# Exploring a minibinder's interface with a Paracoccus albus metallophosphoesterase

The target, a metallophosphoesterase from Paracoccus albus: MTHWYSADLHFGDDGIRRYFGRPFRNIAEMNNAMIDGMATRLKDGDDLWVLGDVADTSSGGEELARTLIERLPGRKHLIRGNHDDAAITSLPWTSQHDLTEITDGSERFVLCHYPLLSWNGARQGALQLFGHVHDRWPGSDRQVNVGVDLWNFAPASAADIVIRAAGQKPLSIADSIEGVG

The starting minibinder, 67 residues long: MLREIPPDPSVDPRVIEEVLEYARRYFPGARNLRVRFYELEGRRVLVAEGELDGEPLRMLVDRDPRR

Modelled complex:
Amino acid sequence: MTHWYSADLHFGDDGIRRYFGRPFRNIAEMNNAMIDGMATRLKDGDDLWVLGDVADTSSGGEELARTLIERLPGRKHLIRGNHDDAAITSLPWTSQHDLTEITDGSERFVLCHYPLLSWNGARQGALQLFGHVHDRWPGSDRQVNVGVDLWNFAPASAADIVIRAAGQKPLSIADSIEGVG
Amino acid sequence: MLREIPPDPSVDPRVIEEVLEYARRYFPGARNLRVRFYELEGRRVLVAEGELDGEPLRMLVDRDPRR
């Protein structure tokens, strides 16, 4: 039983494909690559966490999201992003969140579509997983961008994420920023 | 789901400034940064919002950074 993490799929989004220079000749090639990346990794009993920006629903990309949820193995969880409209959030996700914390083996992960400036457990080894910024920032030694643009259009495991974080530059965490309220 | 709410006047302006300072550190090319207030799961959160290379940029302060 494995947890898999991804973000910023943008199924059907030709604008995103072109803007971020995704290495595909067309939308169909992009969509198929992401479906294949998932299908070759997911097994029954696995969990896939999609950290938002799933599809361009103006182009019918939600049909590919439905395929991901209904046809590929494993449970599918959504962490909502800024482009996830009702057509996406009405799909049969196993769970939906704006921000959540999970344990994956010995790792604690804080899941949010957005980079966080502070998070629970940051000083105690909890890693923050995010998307949203595509290839603009891969993260720090405690934060990992799980967007497909940085993962060859395939999901990452906890082991992949830990290795990636260890190779990334340290960043000063805003330890003095207190929670509002 | 993040839901925008009015600014909370009880939030210390230095917290706003510190949030913006860290957002600029993470993304030095970001433009038009400002802090907005949202509700997330019944709690208020601060969100630094702006643009990076013409695309929307959003960064959150975790609403419960303690313990």
């Amino acid at each position: 039983m494995t947890h898999w993490y991804s973000a910023d799929l943008h199924f059907g989004d030709d604008g995103i494909r072109r803007y971020f220079g995704r290495p595909f000749r067309n939308i169909a090639e992009m969509n198929n690559a992401m479906i294949d990346g998932m299908a070759t990794r997911l097994k029954d009993g696995d969990d896939l966490w999609v950290l938002g920006d799933v599809a361009d629903t103006s182009s019918g990309g939600e049909e590919l999201a439905r395929t991901l949820i209904e046809r590929l193995p494993g449970r599918k969880h959504l962490i909502r992003g800024n482009h996830d409209d009702a057509a996406i959030t009405s799909l049969p996700w196993t769970s939906q969140h704006d921000l959540t914390e999970i344990t994956d083996g010995s790792e604690r992960f804080v899941l949010c579509h957005y980079p966080l400036l502070s998070w629970n457990g940051a000083r105690q080894g909890a890693l923050q997983l995010f998307g949203h910024v595509h290839d603009r920032w891969p993260g720090s030694d405690r934060q990992v961008n799980v967007g497909v643009d940085l993962w060859n259009f395939a999901p990452a495991s906890a082991a992949d994420i830990v290795i990636r974080a260890a190779g990334q530059k340290p960043l000063s965490i805003a330890d003095s920023i207190e929670g509002v309220g | 789901m993040l839901r925008e709410i009015p600014p909370d006047p009880s939030v210390d302006p230095r917290v706003i400034e510190e949030v913006l300072e860290y957002a600029r550190r993470y993304f030095p090319g970001a433009r038009n940064l400002r802090v907005r207030f949202y509700e997330l799961e019944g709690r208020r959160v601060l969100v630094a919002e702006g643009e990076l290379d013409g695309e929307p940029l959003r960064m959150l302060v975790d609403r419960d950074p303690r313990r």

The site is made mostly of target loops. The binder's third strand pairs with the backbone of target P115 and L117, while its first helix and the following loop cover a largely hydrophobic patch that includes L117, V133, W137, L171 and I177. Its first strand rests against target D98 and L99.

All structures here, and all verdicts on whether binding rises, falls or holds, come from computation rather than measurement. Each candidate carries one or more replacements and is compared with the template, the best design so far.

## F to H at position 27

Can histidine stand in for phenylalanine in the loop after the binder's first helix?

Result: Predicted binding is much weaker. Binder F27 packs against target V133 and W137, whereas the candidate cannot be placed reliably on the target. Histidine keeps a ring, but a smaller, polar one that probably suits these greasy neighbors poorly.

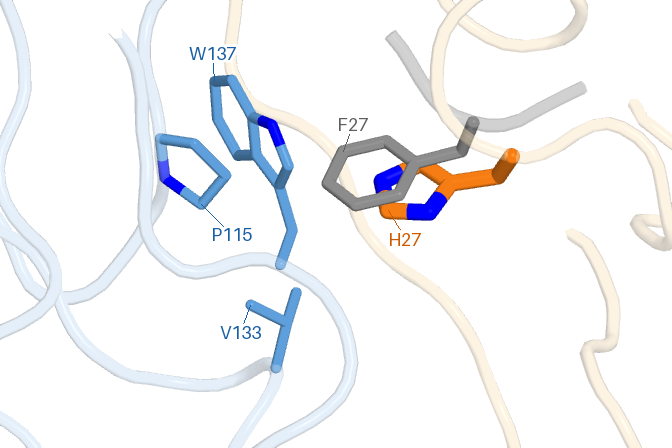
F to H at position 27 near target P115, V133 and W137, with the old side chain gray, the new one orange and target residues blue. The close-ups each come from a single predicted structure, whose polar contacts are dashed; the discussion ignores those that don't recur across predictions.

## L to T at position 52

What does threonine do in the binder's second strand?

Result: The candidate ranks far lower. Binder L52 lies against target R136, and with threonine the binding geometry becomes uncertain. A short, polar side chain may be unable to cover the arginine's hydrocarbon stem as leucine does.

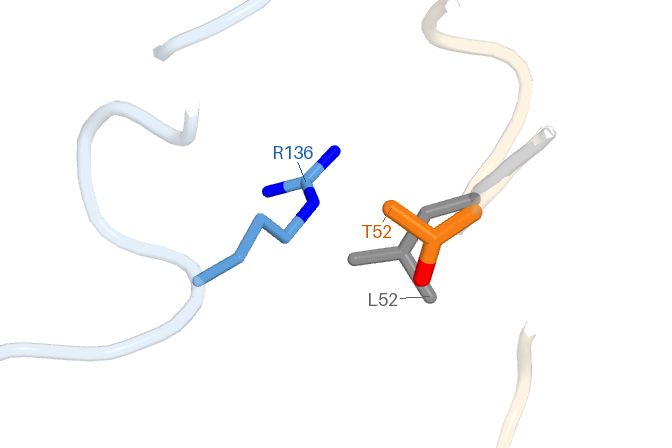
L to T at position 52 beside target R136, overlaid on the template's pose.

## Y to H at position 22, L to R at 40, L to K at 60

How does the binder take these polar replacements together?

Result: The combination is predicted to be strongly deleterious, and yields no dependable complex. In the template, Y22 packs on target L117, A174 and I177, L40 on D98 and L99, and L60 on Y114. Losing hydrophobic packing is a plausible cause, but no single replacement can be blamed.

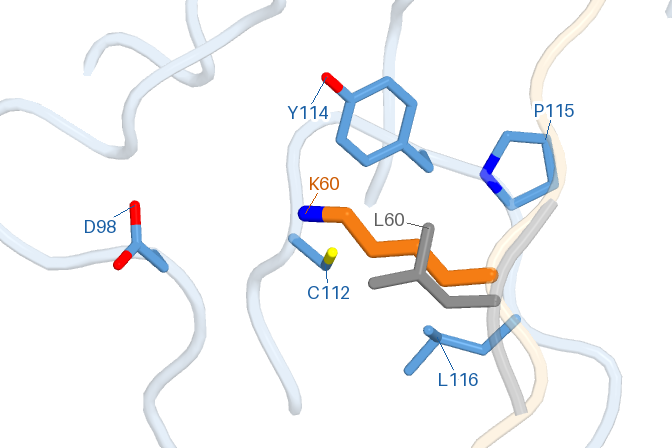
L to K at position 60 near target Y114, P115 and L116, overlaid on the template's pose.

## V to E at position 11, Y to F at 26, L to E at 40

What follows from adding glutamates and removing a tyrosine hydroxyl?

Result: This set is expected to hurt badly, with no trustworthy placement. Binder V11 only grazes target V180, while Y26 packs against L117, W137 and L171. Glutamate at 40 might be repelled by target D98, although its effect cannot be separated from the others.

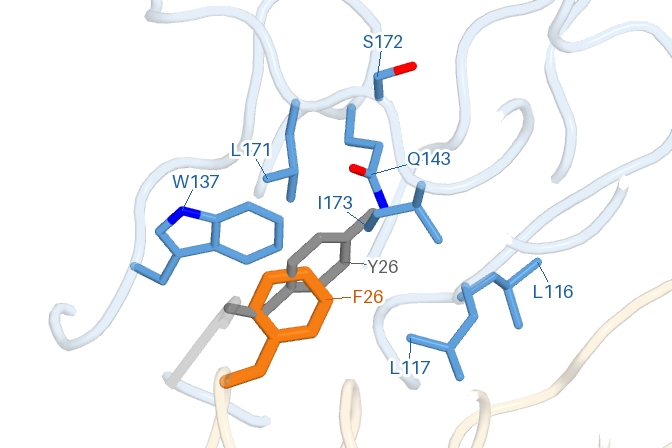
Y to F at position 26 among target L117, W137 and L171.

## V to L at position 19, F to V at 27, R to W at 63

Does redistributing hydrophobic bulk alter the fit?

Result: The candidate ranks lower, and its position on the target is uncertain. Binder V19 packs against target L117 and I177, while R63 has no consistent partner. Valine at 27 gives up the ring that meets target V133 and W137, one possible cause among the three replacements.

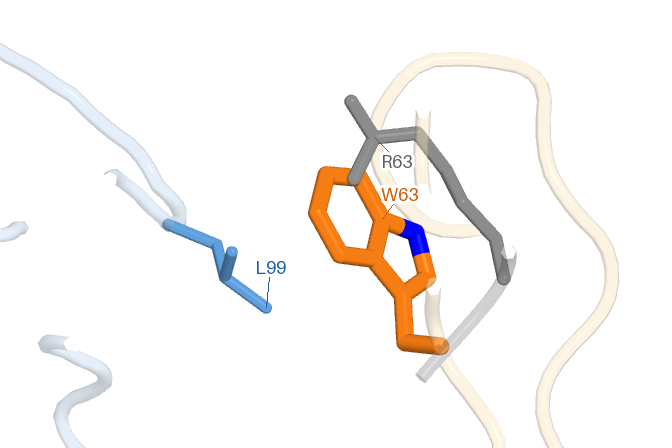
R to W at position 63 near target L99.

## V to M at position 19

How does methionine fare in the binder's first helix?

Result: It is predicted to boost binding, and the candidate becomes the template. Valine touches target L117 and I177; methionine keeps only L117. Binder E18 shifts its packing from target S176 to A174, V15 picks up S176, E41 reaches H97, and Y26 loses L117. The flexible side chain may let the helix settle differently.

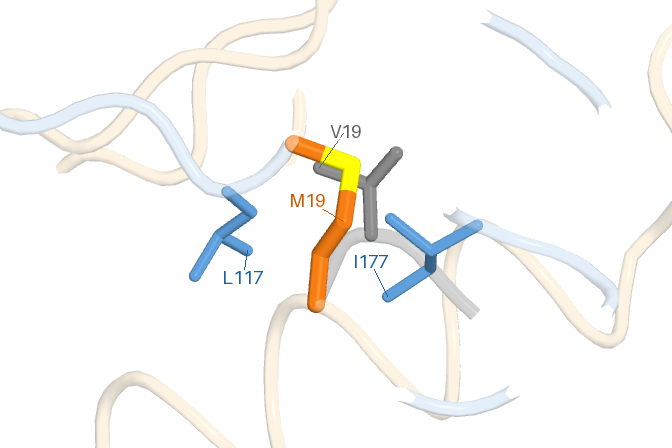
V to M at position 19 beside target L117 and I177.

## D to E at position 53

Does an extra methylene matter in this binder loop?

Result: Predicted binding is far weaker. The backbone of binder D53 hydrogen-bonds to target Y19, and the glutamate version has no reliable docking arrangement. Since charge is preserved, side-chain length or loop shape may be responsible.

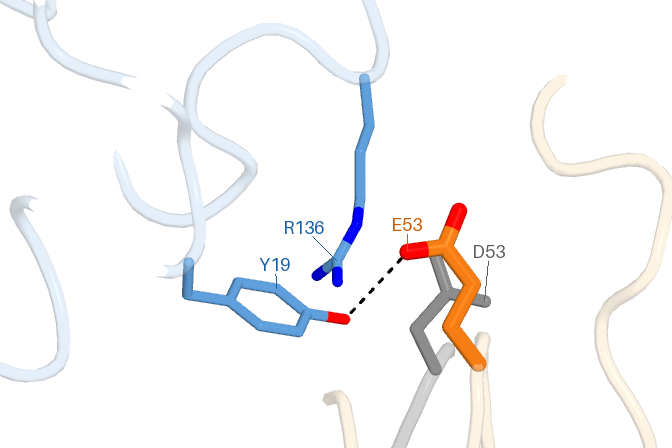
D to E at position 53 near target Y19 and R136.

## M to G at position 1

What happens when the binder's first residue loses its side chain?

Result: The replacement is predicted to be beneficial and is carried forward. Both methionine and glycine hydrogen-bond to target D98 through their backbone, so the contacts leave the gain unexplained.

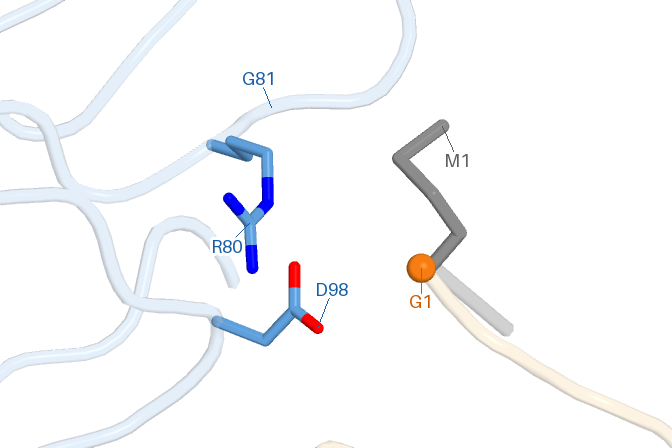
M to G at position 1 near target R80, G81 and D98.

## L to S at position 52, L to M at 57, R to Y at 58

How do these replacements in the binder's second and third strands play out?

Result: Together they are predicted to diminish binding sharply, leaving no credible complex. Binder L57 brushes target H132 and V133, and R58 packs on Y114 while its backbone bonds to H132. Serine at 52, like threonine, may cover target R136 poorly, but the effects are entangled.

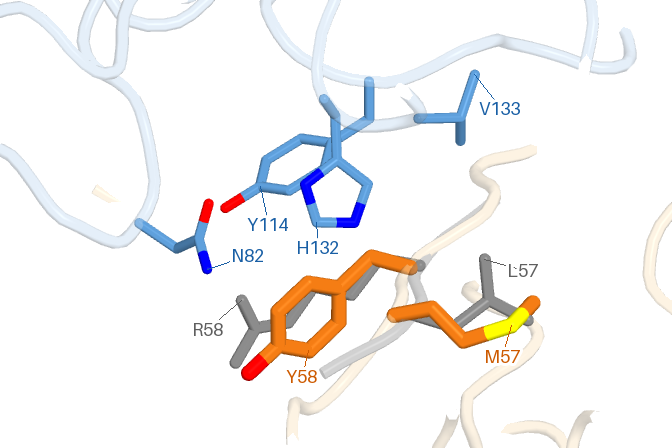
R to Y at position 58 and L to M at 57 near target Y114, H132 and V133.

## F to M at position 27

Can a flexible hydrophobic side chain take the ring's place?

Result: The candidate ranks far lower. Binder F27 now packs against target V133, R136 and W137, while methionine holds no lasting contact. Binder E41 also loses target H97, and R43 loses L99 and a salt bridge to E101. Hydrophobicity alone seems insufficient without the broad, flat ring.

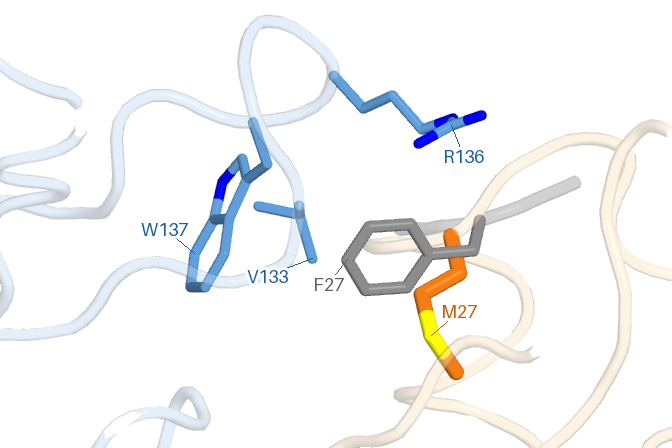
F to M at position 27 beside target V133, R136 and W137.

## F to S at position 27

What about a small, polar residue here?

Result: Serine is expected to hurt greatly, and the binder's placement becomes unreliable. It offers little to replace phenylalanine's packing on target V133, R136 and W137, consistent with a need for a large nonpolar ring.

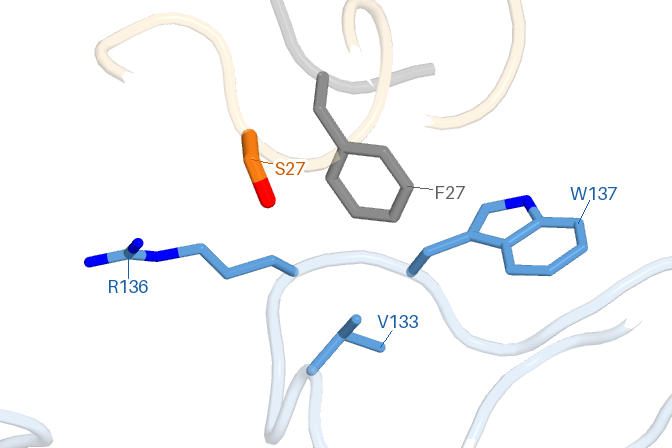
F to S at position 27 beside target V133, R136 and W137.

## I to E at position 16

What does a negative charge do at this point in the binder's first helix?

Result: Predicted binding is stronger, and E16 joins the template. Neither isoleucine nor glutamate consistently touches the target, though the backbone of binder D62 gains a hydrogen bond to target S118. The benefit is presumably indirect.

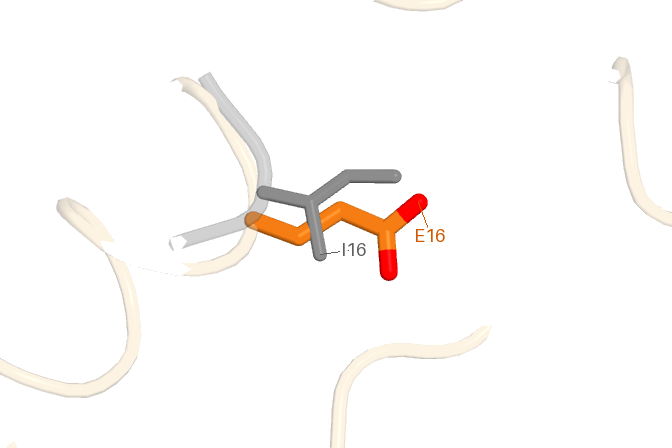
I to E at position 16, with no target residue close enough to draw.

## L to I at position 40, P to A at 65, R to K at 66

How does a leucine isomer combine with replacements in the binder's tail?

Result: The candidate ranks far higher and becomes the template. Binder I40 keeps leucine's packing on target D98 and L99. Positions 65 and 66 had no stable contacts in the previous template; now A65 packs on target W119, and the K66 backbone hydrogen-bonds to N120 and G121.

Binder D62 also pairs backbones with target S118, and R43 bonds to N120, while E41 loses H97 and R63 loses V180. Removing proline may free the tail to follow the target loop, but the credit belongs to the set.

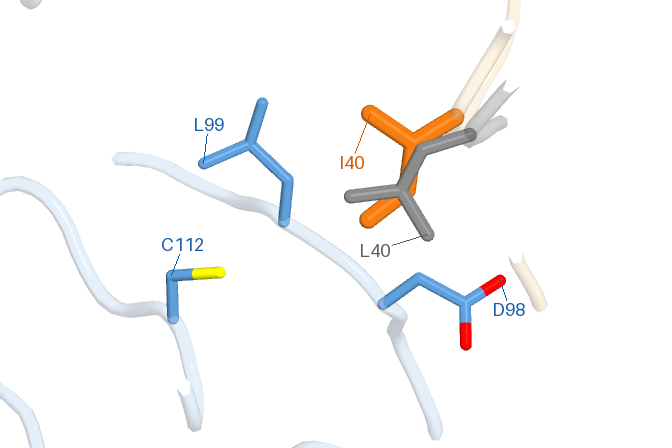
L to I at position 40 near target D98, L99 and C112.

## R to L at position 43, L to Y at 57, D to V at 62

What comes of trading charges for hydrophobic residues and adding a tyrosine?

Result: The set is predicted to be highly deleterious. Binder L43 loses arginine's contacts with target L99 and N120. V62 packs on target L117 and I177 but lacks aspartate's backbone bonds to S118. Y57 packs on target H132 and V133 and hydrogen-bonds to H132 and R136. The binder shifts, and its E41 loses a salt bridge to target R80. The new contacts apparently fail to offset the losses.

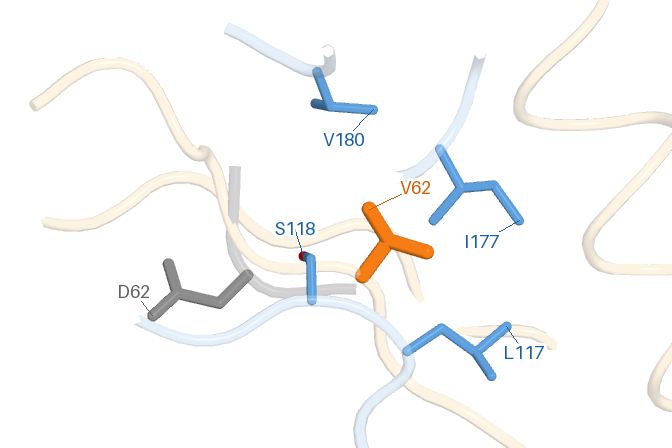
D to V at position 62 near target L117, S118 and I177, with the old binder overlaid on the new pose.

## L to G at position 57

How does glycine behave in the binder's third strand?

Result: Predicted binding is much weaker, with no well-defined complex. Binder L57 only skims target H132 and V133, so direct contacts hardly explain this. Leucine may support the binder's fold, and glycine often destabilizes strands.

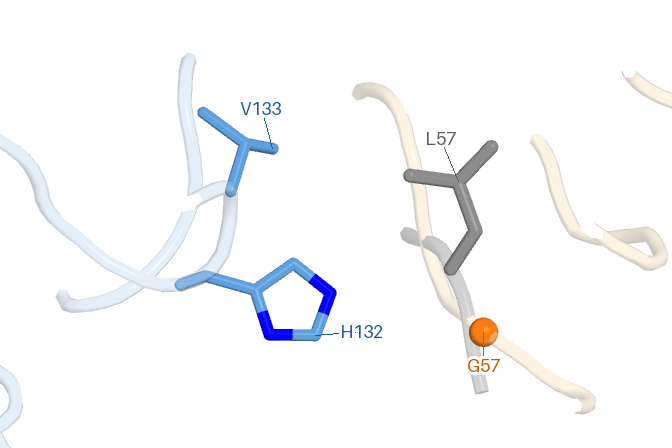
L to G at position 57 near target H132 and V133.

## G to H at position 1

Does histidine at the binder's N-terminus make a difference?

Result: It is predicted to be roughly neutral, and the template keeps glycine. The backbone bond to target D98 persists, as it does with methionine, although binder R67 loses a backbone bond to target Q124.

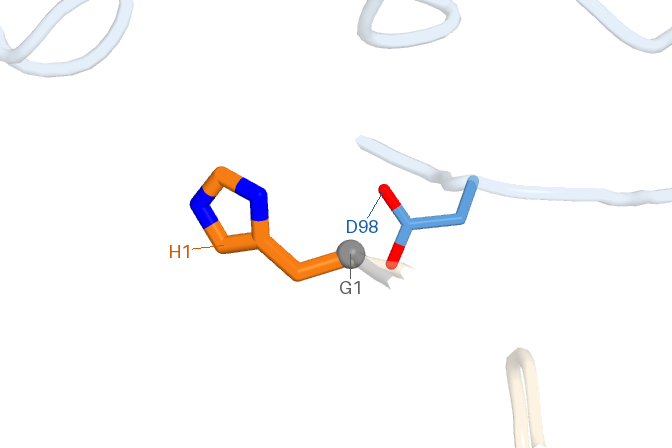
G to H at position 1 beside target D98.

## E to Q at position 55

What happens when this third-strand acid becomes an amide?

Result: The candidate ranks about the same, so the template is unchanged. Binder E55 hydrogen-bonds to target H83, which glutamine scarcely reaches, suggesting that this bond contributes little.

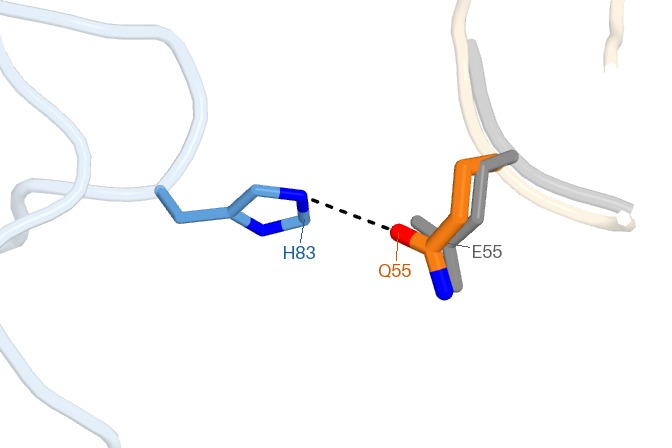
E to Q at position 55 beside target H83.

## The final design

The best design overall: GLREIPPDPSVDPRVEEEMLEYARRYFPGARNLRVRFYEIEGRRVLVAEGELDGEPLRMLVDRDAKR

It carries G1, E16, M19, I40, A65 and K66, ranks far higher than the starting binder, and has a confidently modelled interface.

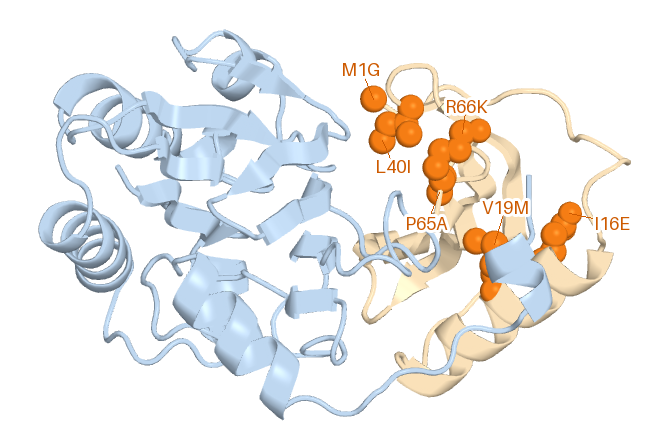
The final complex, with the target pale blue, the binder pale orange and side chains that differ from the start as orange spheres.

## What this target wants

The predictions favor a hydrophobic core: binder Y22 and Y26 over target L117, W137, L171 and I177, and especially phenylalanine at 27 against V133, R136 and W137. They also favor leucine at 52 beside target R136, aspartate at 53, which finally bonds to target Y19 and forms a salt bridge with R136, and leucine at 57, perhaps for the fold.

Backbone bonds run from binder L60, D62 and K66 to the target stretch from P115 to G121, with A65 resting on W119. A branched hydrophobic residue appears to suit position 40, though that evidence, like the evidence for the tail and the tyrosines, comes from combined replacements. Methionine at 19 and glutamate at 16 are favored despite lacking steady target contacts in the final model. Position 1 accepts glycine or histidine, and 55 glutamate or glutamine.

The predictions argue against histidine, methionine or serine at 27, small polar residues at 52, glutamate at 53 and glycine at 57. They also suggest caution with charges at 40, and with adding packing at the expense of backbone hydrogen bonds.